The target is NAD synthetase from an unclassified Brevundimonas.

Target sequence: MTDWIIPPGVSEADLTKFAGFTYLITNLITGRAYVGQKVLKEKKHGKVRHDLWRRYFGSCTELKDDVAALGPDNFRREILTLCKTRPLMNYEETREMFARNVLYARLPDGSRAFYNGHIMNRFRPSKVAA

Starting minibinder sequence: ESPALQRMNRIYFAFKERLKSYKNKELSRKAFRSFRRLNRRSRRDIKRREDGGSSPEVIRRARQKVAKAIRKLMRKNIKKLKKADEDDDDDDDD

A model of the two together, with the target as the first chain:
């Protein structure tokens, strides 16, 4: 199982300073990718957990099926942007999805370039930190 | 071979390797045989269309249909193998 690729100049110890991150997961067999987000602190069974992101492979069913069938070592997981707040993380995820044209982008063989099936969010300036 | 056929080859060998990780070897072999048969038919179909001058749209639709069928079969087999390995962990008498 491959580790997450963390942005230059950031250690795993530094991650506790952030609410979460946006990410890119790439199927190295096909080239198909997924843009998503993951919170770094989760409450599970009454406890706050800071380690759940380490084994995370996204929430997309089709992506998870491919991970199960092809093995996690065939997938690259990259942190794109570390975000101080959840509203910022939602905004950055949406920006990345549009920037990459996730709904319509095609691989050279004509197949879909991304697993993403929708972009749905609503933003106000007062919710997104500068 | 075309990029599409090369990609199908990479998927084939990745799945074959993944099946080795499951404890129930009889089910793993059965899963591989069904997958290999589908892969052979699908490759033959895609190659025939590519070599026979089918339009790019016809080839694209055929590739999409094949990819969907292969993913469906892989998912079905993985579910069975995971369940079988869980059941074998609970049952020492056979």
């Amino acid at each position: 199982m491959t580790d997450w690729i963390i942005p230059p100049g950031v250690s795993e110890a530094d991650l506790t300073k952030f609410a979460g991150f946006t990410y890119l997961i790439t199927n190295l067999i096909t080239g198909r990718a997924y843009v998503g987000q993951k919170v770094l602190k989760e409450k599970k069974h009454g406890k706050v957990r800071h380690d759940l992101w380490r084994r995370y492979f996204g929430s997309c069913t089709e992506l998870k099926d491919d991970v199960a069938a092809l093995g996690p070592d065939n997938f690259r997981r990259e942190i794109l942007t570390l975000c101080k707040t959840r509203p910022l993380m939602n905004y950055e995820e949406t920006r990345e999805m549009f920037a990459r044209n996730v709904l319509y982008a095609r691989l050279p063989d004509g197949s879909r370039a991304f697993y993403n099936g929708h972009i749905m969010n609503r933003f106000r300036p007062s919710k997104v930190a500068a | 071979e075309s990029p599409a056929l090369q990609r199908m080859n990479r998927i084939y060998f990745a799945f074959k390797e993944r099946l080795k990780s499951y404890k129930n070897k009889e089910l793993s072999r059965k899963a591989f045989r069904s997958f290999r048969r589908l892969n052979r038919r699908s490759r033959r179909d895609i190659k025939r269309r590519e070599d026979g001058g089918s339009s790019p749209e016809v080839i694209r639709r055929a590739r999409q249909k094949v990819a969907k069928a292969i993913r469906k079969l892989m998912r079905k087999n993985i579910k069975k193998l995971k369940k079988a390995d869980e059941d074998d962990d609970d049952d020492d008498d056979d």

All structures and binding changes here are a model's predictions, not measurements.

Problem: With the starting design as the template, is it correct that changing binder phenylalanine 15 to serine and methionine 74 to valine improves binding?

Solution: No, predicted binding is far worse. In the template, Phe15 on helix 1 and Met74 on helix 3 both rest against target Ala69, whereas the variant cannot be placed reliably. Shrinking both probably strips away hydrophobic cover, though their separate effects are unknown.

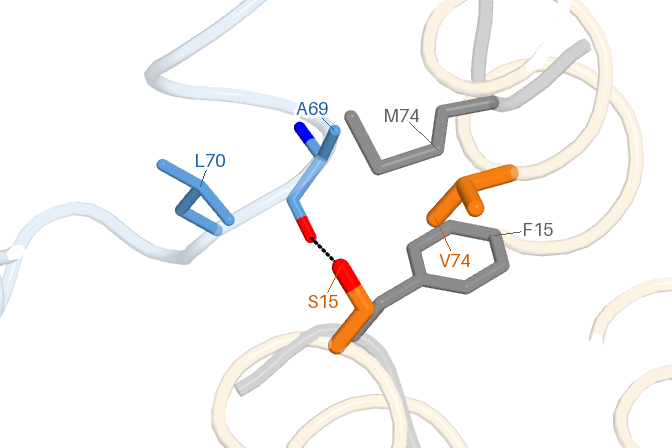
Phenylalanine 15 to serine and methionine 74 to valine near target Ala69 and Leu70, with old side chains gray, new ones orange and target residues blue. Dashes in these pictures mark polar contacts in a single prediction; a bond that most other predictions lack is treated as absent in the text.

Problem: How does alanine 14 to glutamate, in binder helix 1, affect affinity?

Solution: Predicted affinity drops sharply. Ala14 sits against target Ile29, and with glutamate no dependable binding arrangement emerges. A longer, charged side chain probably suits this close hydrophobic contact poorly.

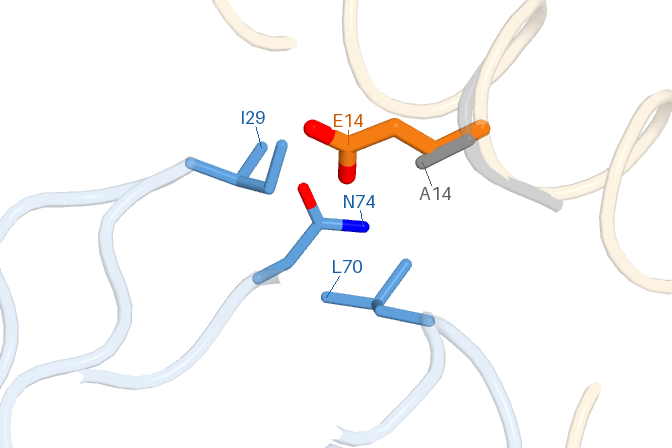
Alanine 14 to glutamate, overlaid on the template's pose, near target Ile29, Leu70 and Asn74.

Problem: Is there any binding benefit from alanine 67 to glutamine, in binder helix 3?

Solution: Yes, a large predicted benefit, and this variant becomes the template. Ala67 has no lasting contact with the target, while Gln67 just reaches target Asp109 and Ser111. A longer, polar side chain may suit that polar loop, but such light contact does not explain the size of the gain.

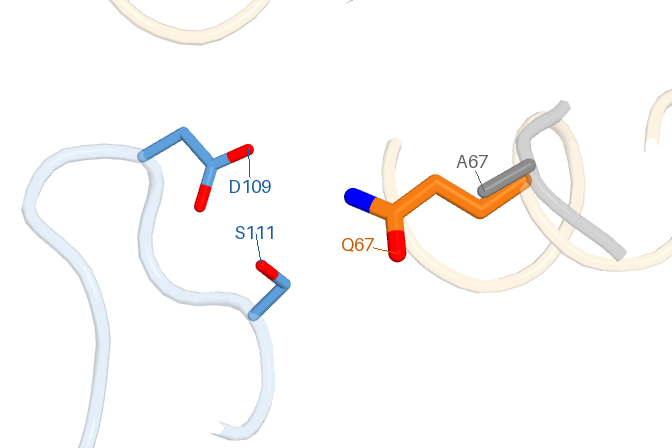
Alanine 67 to glutamine beside target Asp109 and Ser111.

Problem: What would you expect arginine 18 to asparagine, in binder helix 1, to do to binding?

Solution: It is predicted to strengthen it, and the substitution is carried forward. Arg18 hydrogen-bonds to the backbone of target Ala68 and lies against Ala69 and Gly71. Asn18 bonds to the backbones of both Ala68 and Ala69 and touches Ala69 and Leu70, while binder Ala14 also gains contact with target Leu70. The short amide may let the helix settle closer.

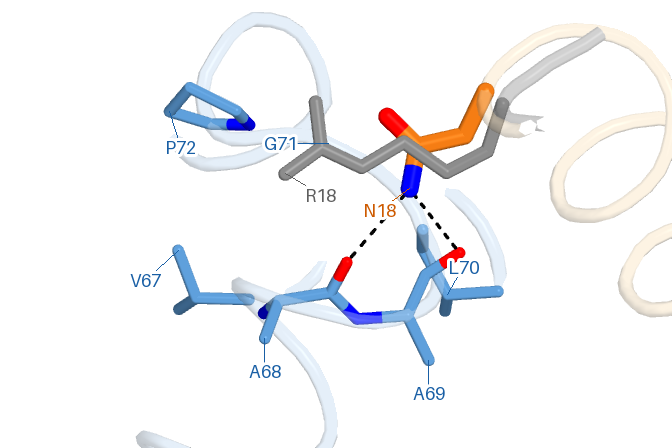
Arginine 18 to asparagine beside the target stretch from Val67 to Pro72.

Problem: How does the glutamine 64 to glutamate variant, altered in binder helix 3, fare against the template?

Solution: About equally in the prediction, so the template stays. Gln64 makes no consistent target contact, and Glu64 only grazes target Arg106, forming no salt bridge despite the opposite charges. Elsewhere, binder Pro3 loses contact with target Pro108.

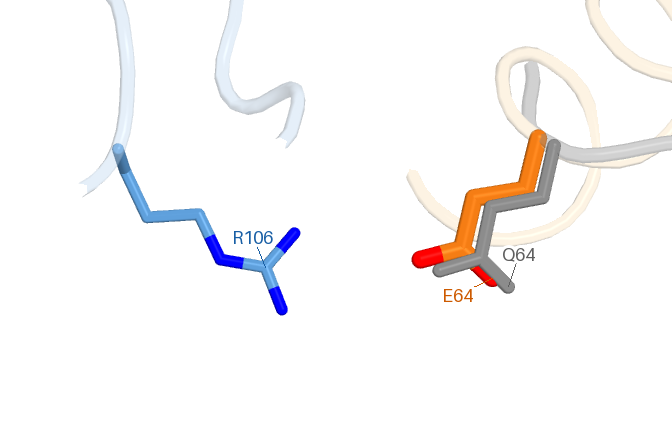
Glutamine 64 to glutamate near target Arg106.

Problem: Does the isoleucine 78 to tryptophan variant, altered in binder helix 3, outperform the template?

Solution: No, its predicted binding is far weaker. Ile78 covers target Ala68 and Ala69, whereas Trp78 lies on Asp65 and Ala68. Binder Tyr22 gains a hydrogen bond to the target's Ala68 backbone, but binder Pro3 leaves target Pro108 and Asp109, and binder Ala14 leaves target Leu70. These distant losses suggest that the bulky ring shifts the whole binder.

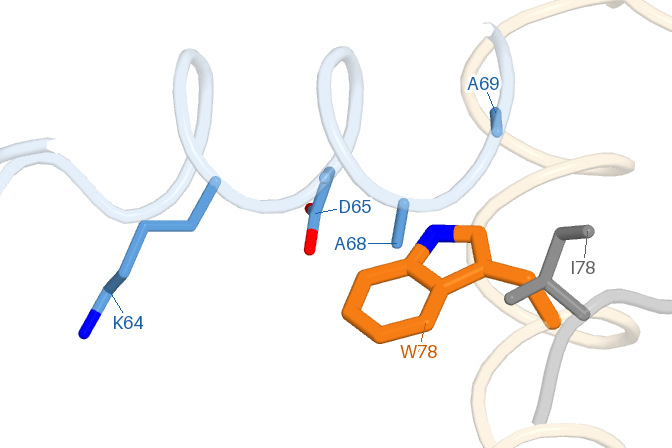
Isoleucine 78 to tryptophan near target Lys64, Asp65, Ala68 and Ala69.

Problem: Is it correct that leucine 73 to phenylalanine, in binder helix 3, improves on the template?

Solution: No, predicted binding is on par, and Leu73 stays. Neither side chain keeps contact with the target, so the larger hydrophobic surface presumably adds nothing to the interface.

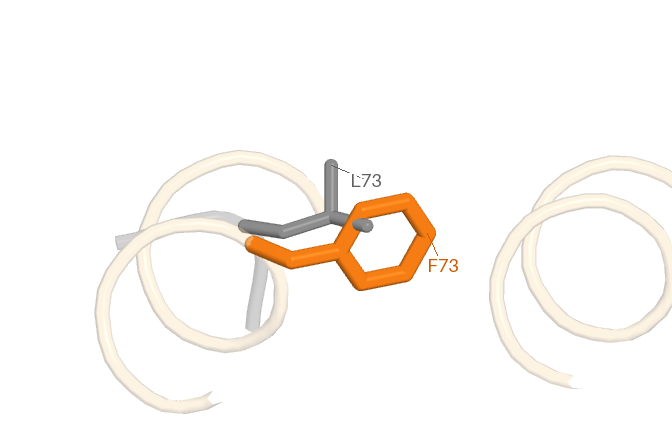
Leucine 73 to phenylalanine, with no target residue near enough to draw.

Problem: What effect does alanine 14 to isoleucine, in binder helix 1, have on affinity?

Solution: Computed affinity falls steeply, so alanine remains. Ile14 still touches target Ile29 and Leu70, but binder Arg10 loses its hydrogen bond to the Ile29 backbone, and binder Pro3 parts from target Pro108 and Asp109. Together with the glutamate result, this suggests a space too tight for a large side chain, even a hydrophobic one.

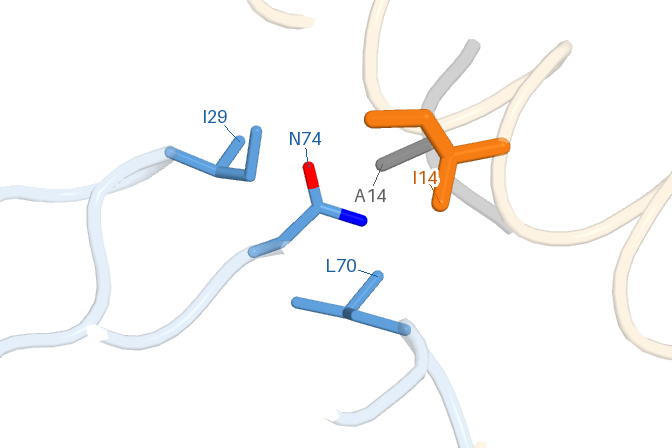
Alanine 14 to isoleucine near target Ile29, Leu70 and Asn74.

Problem: Does binding gain anything from isoleucine 78 to methionine in the binder?

Solution: Neither benefit nor harm is predicted, and the template stands. Met78 keeps isoleucine's contacts with target Ala68 and Ala69, probably because its flexible chain adapts where tryptophan's rigid ring cannot. Binder Tyr22 gains a hydrogen bond to the target's Ala68 backbone, to no evident advantage.

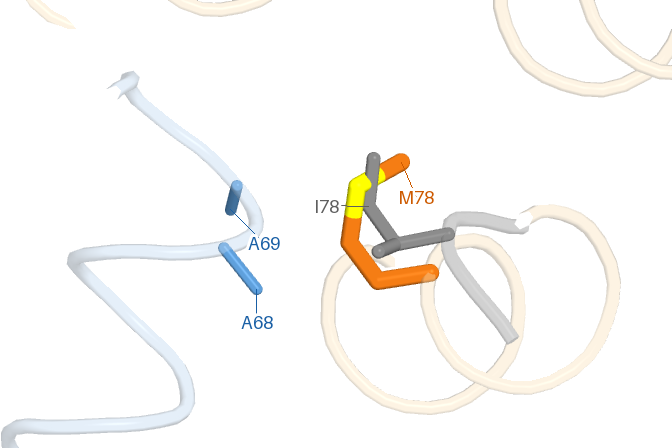
Isoleucine 78 to methionine beside target Ala68 and Ala69.

Problem: What, if anything, would you expect from changing binder isoleucine 78 to valine?

Solution: Essentially no change in modelled binding, so Ile78 is retained. Valine, one carbon smaller, still covers target Ala68 and Ala69, and binder Tyr22 again bonds to the Ala68 backbone. A modest hydrophobic side chain seems sufficient for these two alanines.

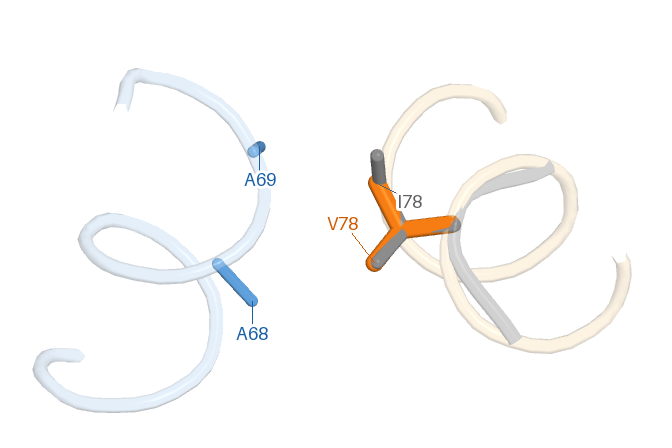
Isoleucine 78 to valine beside target Ala68 and Ala69.

Problem: How does the tyrosine 22 to glutamate variant, altered in a binder loop, compare with the template?

Solution: It is predicted to fare far worse and is set aside. Tyr22 only brushes target Ala68, yet the variant has no reliable placement on the target. That faint contact does not explain the loss. The ring may support the binder's own structure, or the added negative charge may be unwelcome near an acidic target helix.

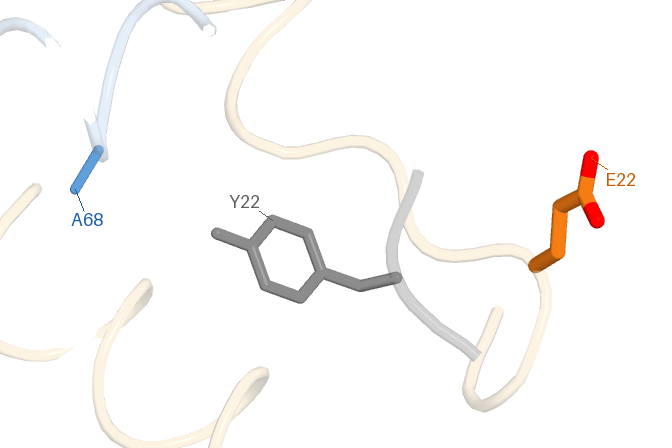
Tyrosine 22 to glutamate, overlaid on the template's pose, near target Ala68.

Problem: Does the methionine 74 to leucine variant, altered in binder helix 3, outperform the template?

Solution: No, they are predicted to perform alike, and Met74 stays. Leucine, similarly sized and hydrophobic, keeps the contact with target Ala69. Binder Asn18 now touches target Gly71 and binder Tyr22 bonds to the target's Ala68 backbone, while binder Arg71 loses its hydrogen bond to the backbone of target Glu62. These shifts may cancel.

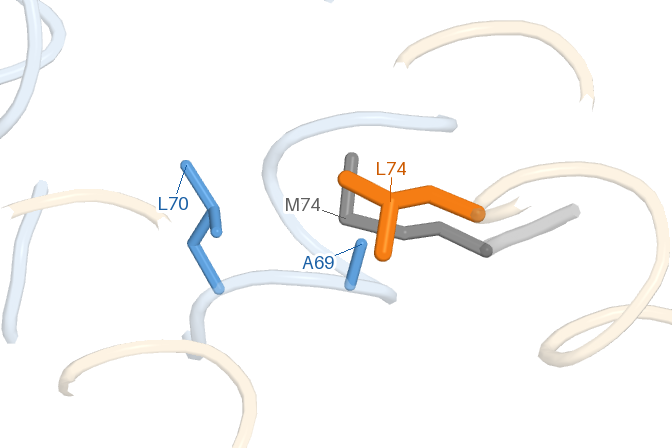
Methionine 74 to leucine beside target Ala69 and Leu70.

Problem: Is it correct that arginine 7 to alanine, in binder helix 1, improves binding?

Solution: No, predicted performance is level, and the template is unchanged. Arg7 leans on target Thr30 and forms a salt bridge with target Asp109, whereas Ala7 scarcely reaches Asp109. The bridge apparently contributes little, as is common when water competes for the charges.

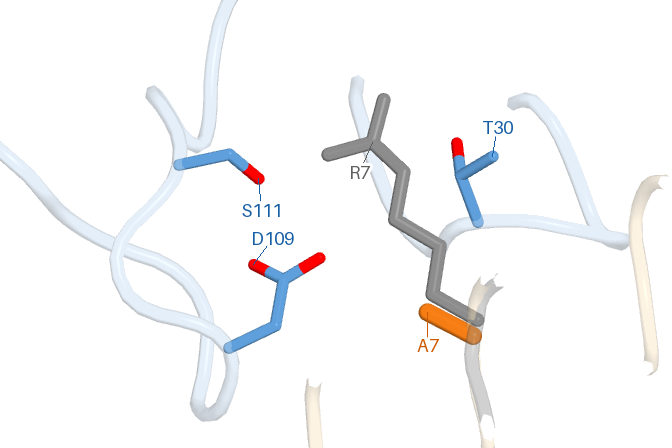
Arginine 7 to alanine near target Thr30, Asp109 and Ser111.

Problem: How does changing binder arginine 7 to histidine affect affinity?

Solution: Predicted affinity decreases, so the variant is dropped. His7 still touches target Thr30 but loses the salt bridge. Alanine loses that bridge harmlessly, so a likelier cause is that the ring disturbs the fit. Binder Pro3 separates from target Pro108 and Asp109, and binder Arg71 loses its bond to the target's Glu62 backbone, although binder Tyr22 gains one to target Ala68.

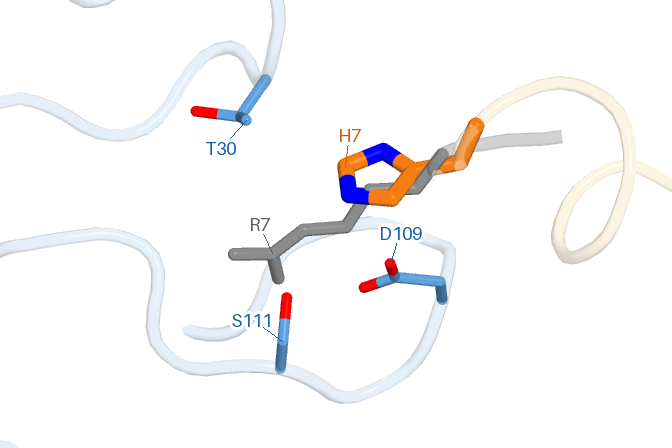
Arginine 7 to histidine near target Thr30, Asp109 and Ser111.

Problem: Is there any benefit from combining alanine 14 to glycine with arginine 75 to tyrosine in the binder?

Solution: No predicted benefit and no harm, and neither substitution is kept. Gly14 retains only faint contact with target Ile29 and Leu70. On helix 3, Tyr75 trades arginine's salt bridge to target Asp65 for a hydrogen bond to Asp66, spreading across Asp65, Asp66 and Ala69. Binder Arg71 loses its salt bridge to target Asp66 and its bond to the Glu62 backbone. Gains may offset losses, but the two substitutions cannot be judged separately.

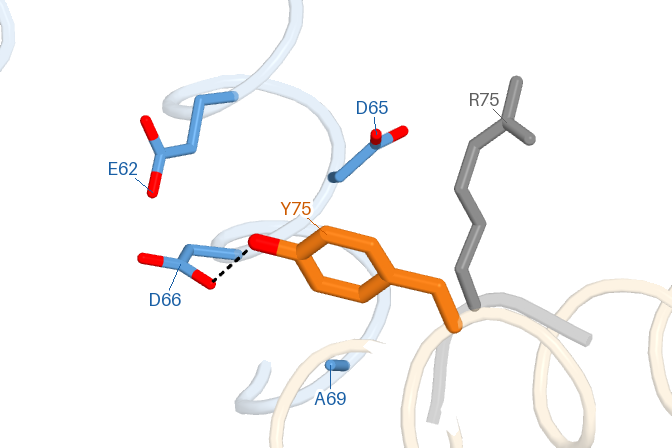
Arginine 75 to tyrosine near target Glu62, Asp65, Asp66 and Ala69.

Problem: What would you expect from changing binder arginine 7 to valine together with arginine 63 to tyrosine?

Solution: Stronger predicted binding, and this variant becomes the template. Val7 rests against target Asp109, giving up arginine's salt bridge and its contact with target Thr30. On helix 3, Arg63 only skims Asp109, whereas Tyr63 lies against it and forms a hydrogen bond. Binder Met74 also gains contact with target Leu70. Close packing and a hydroxyl donor may suit this loop better than two flexible arginines, though neither substitution can be credited alone.

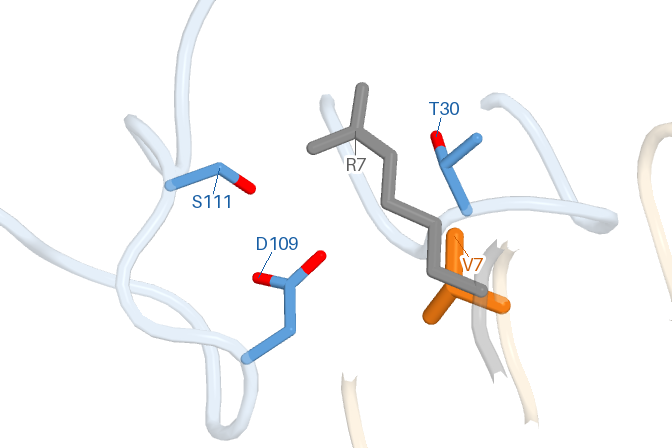
Arginine 7 to valine near target Thr30, Asp109 and Ser111.

Problem: How does a variant with proline 56 to glutamate and arginine 75 to lysine, both in binder helix 3, fare against the template?

Solution: About equally in modelled binding, so the template stays. Position 56 has no sustained target contact with either residue. Lys75 preserves the positive charge, along with arginine's packing and salt bridge to target Asp65.

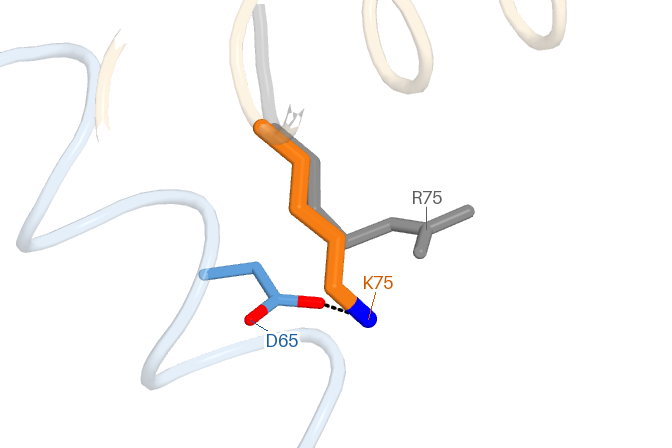
Arginine 75 to lysine beside target Asp65.

The best design overall carries arginine 7 to valine, arginine 18 to asparagine, arginine 63 to tyrosine and alanine 67 to glutamine. It is predicted to bind far better than the starting design, with a confidently modelled interface.

Final sequence: ESPALQVMNRIYFAFKENLKSYKNKELSRKAFRSFRRLNRRSRRDIKRREDGGSSPEVIRRAYQKVQKAIRKLMRKNIKKLKKADEDDDDDDDD

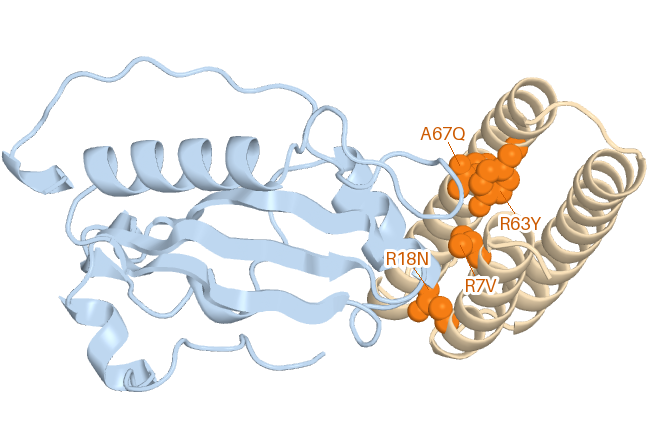
The final complex, with the target pale blue, the binder pale orange and side chains that differ from the start as orange spheres.

The predictions favor a binder that covers target Ala68, Ala69 and Leu70 with hydrophobic side chains: Phe15, methionine or leucine at 74, and isoleucine, valine or methionine at 78. Beside them, binder Asn18 supplies a short amide for the target's backbone. Along helix 1, a small Ala14 fits against target Ile29 and Leu70, binder Arg10 bonds to the Ile29 backbone, and binder Ile11 meets target Thr30.

Around this core, positive side chains at binder positions 71 and 75 pair with target Glu62, Asp65 and Asp66. At the target's Asp109 loop, where binder Pro3 also rests, the predictions favor binder Gln67 and the combination of Val7 and Tyr63, with no need for a salt bridge. They argue against bulk or negative charge at binder position 14, tryptophan at 78, histidine at 7, glutamate in place of Tyr22, and shrinking Phe15 and Met74 together.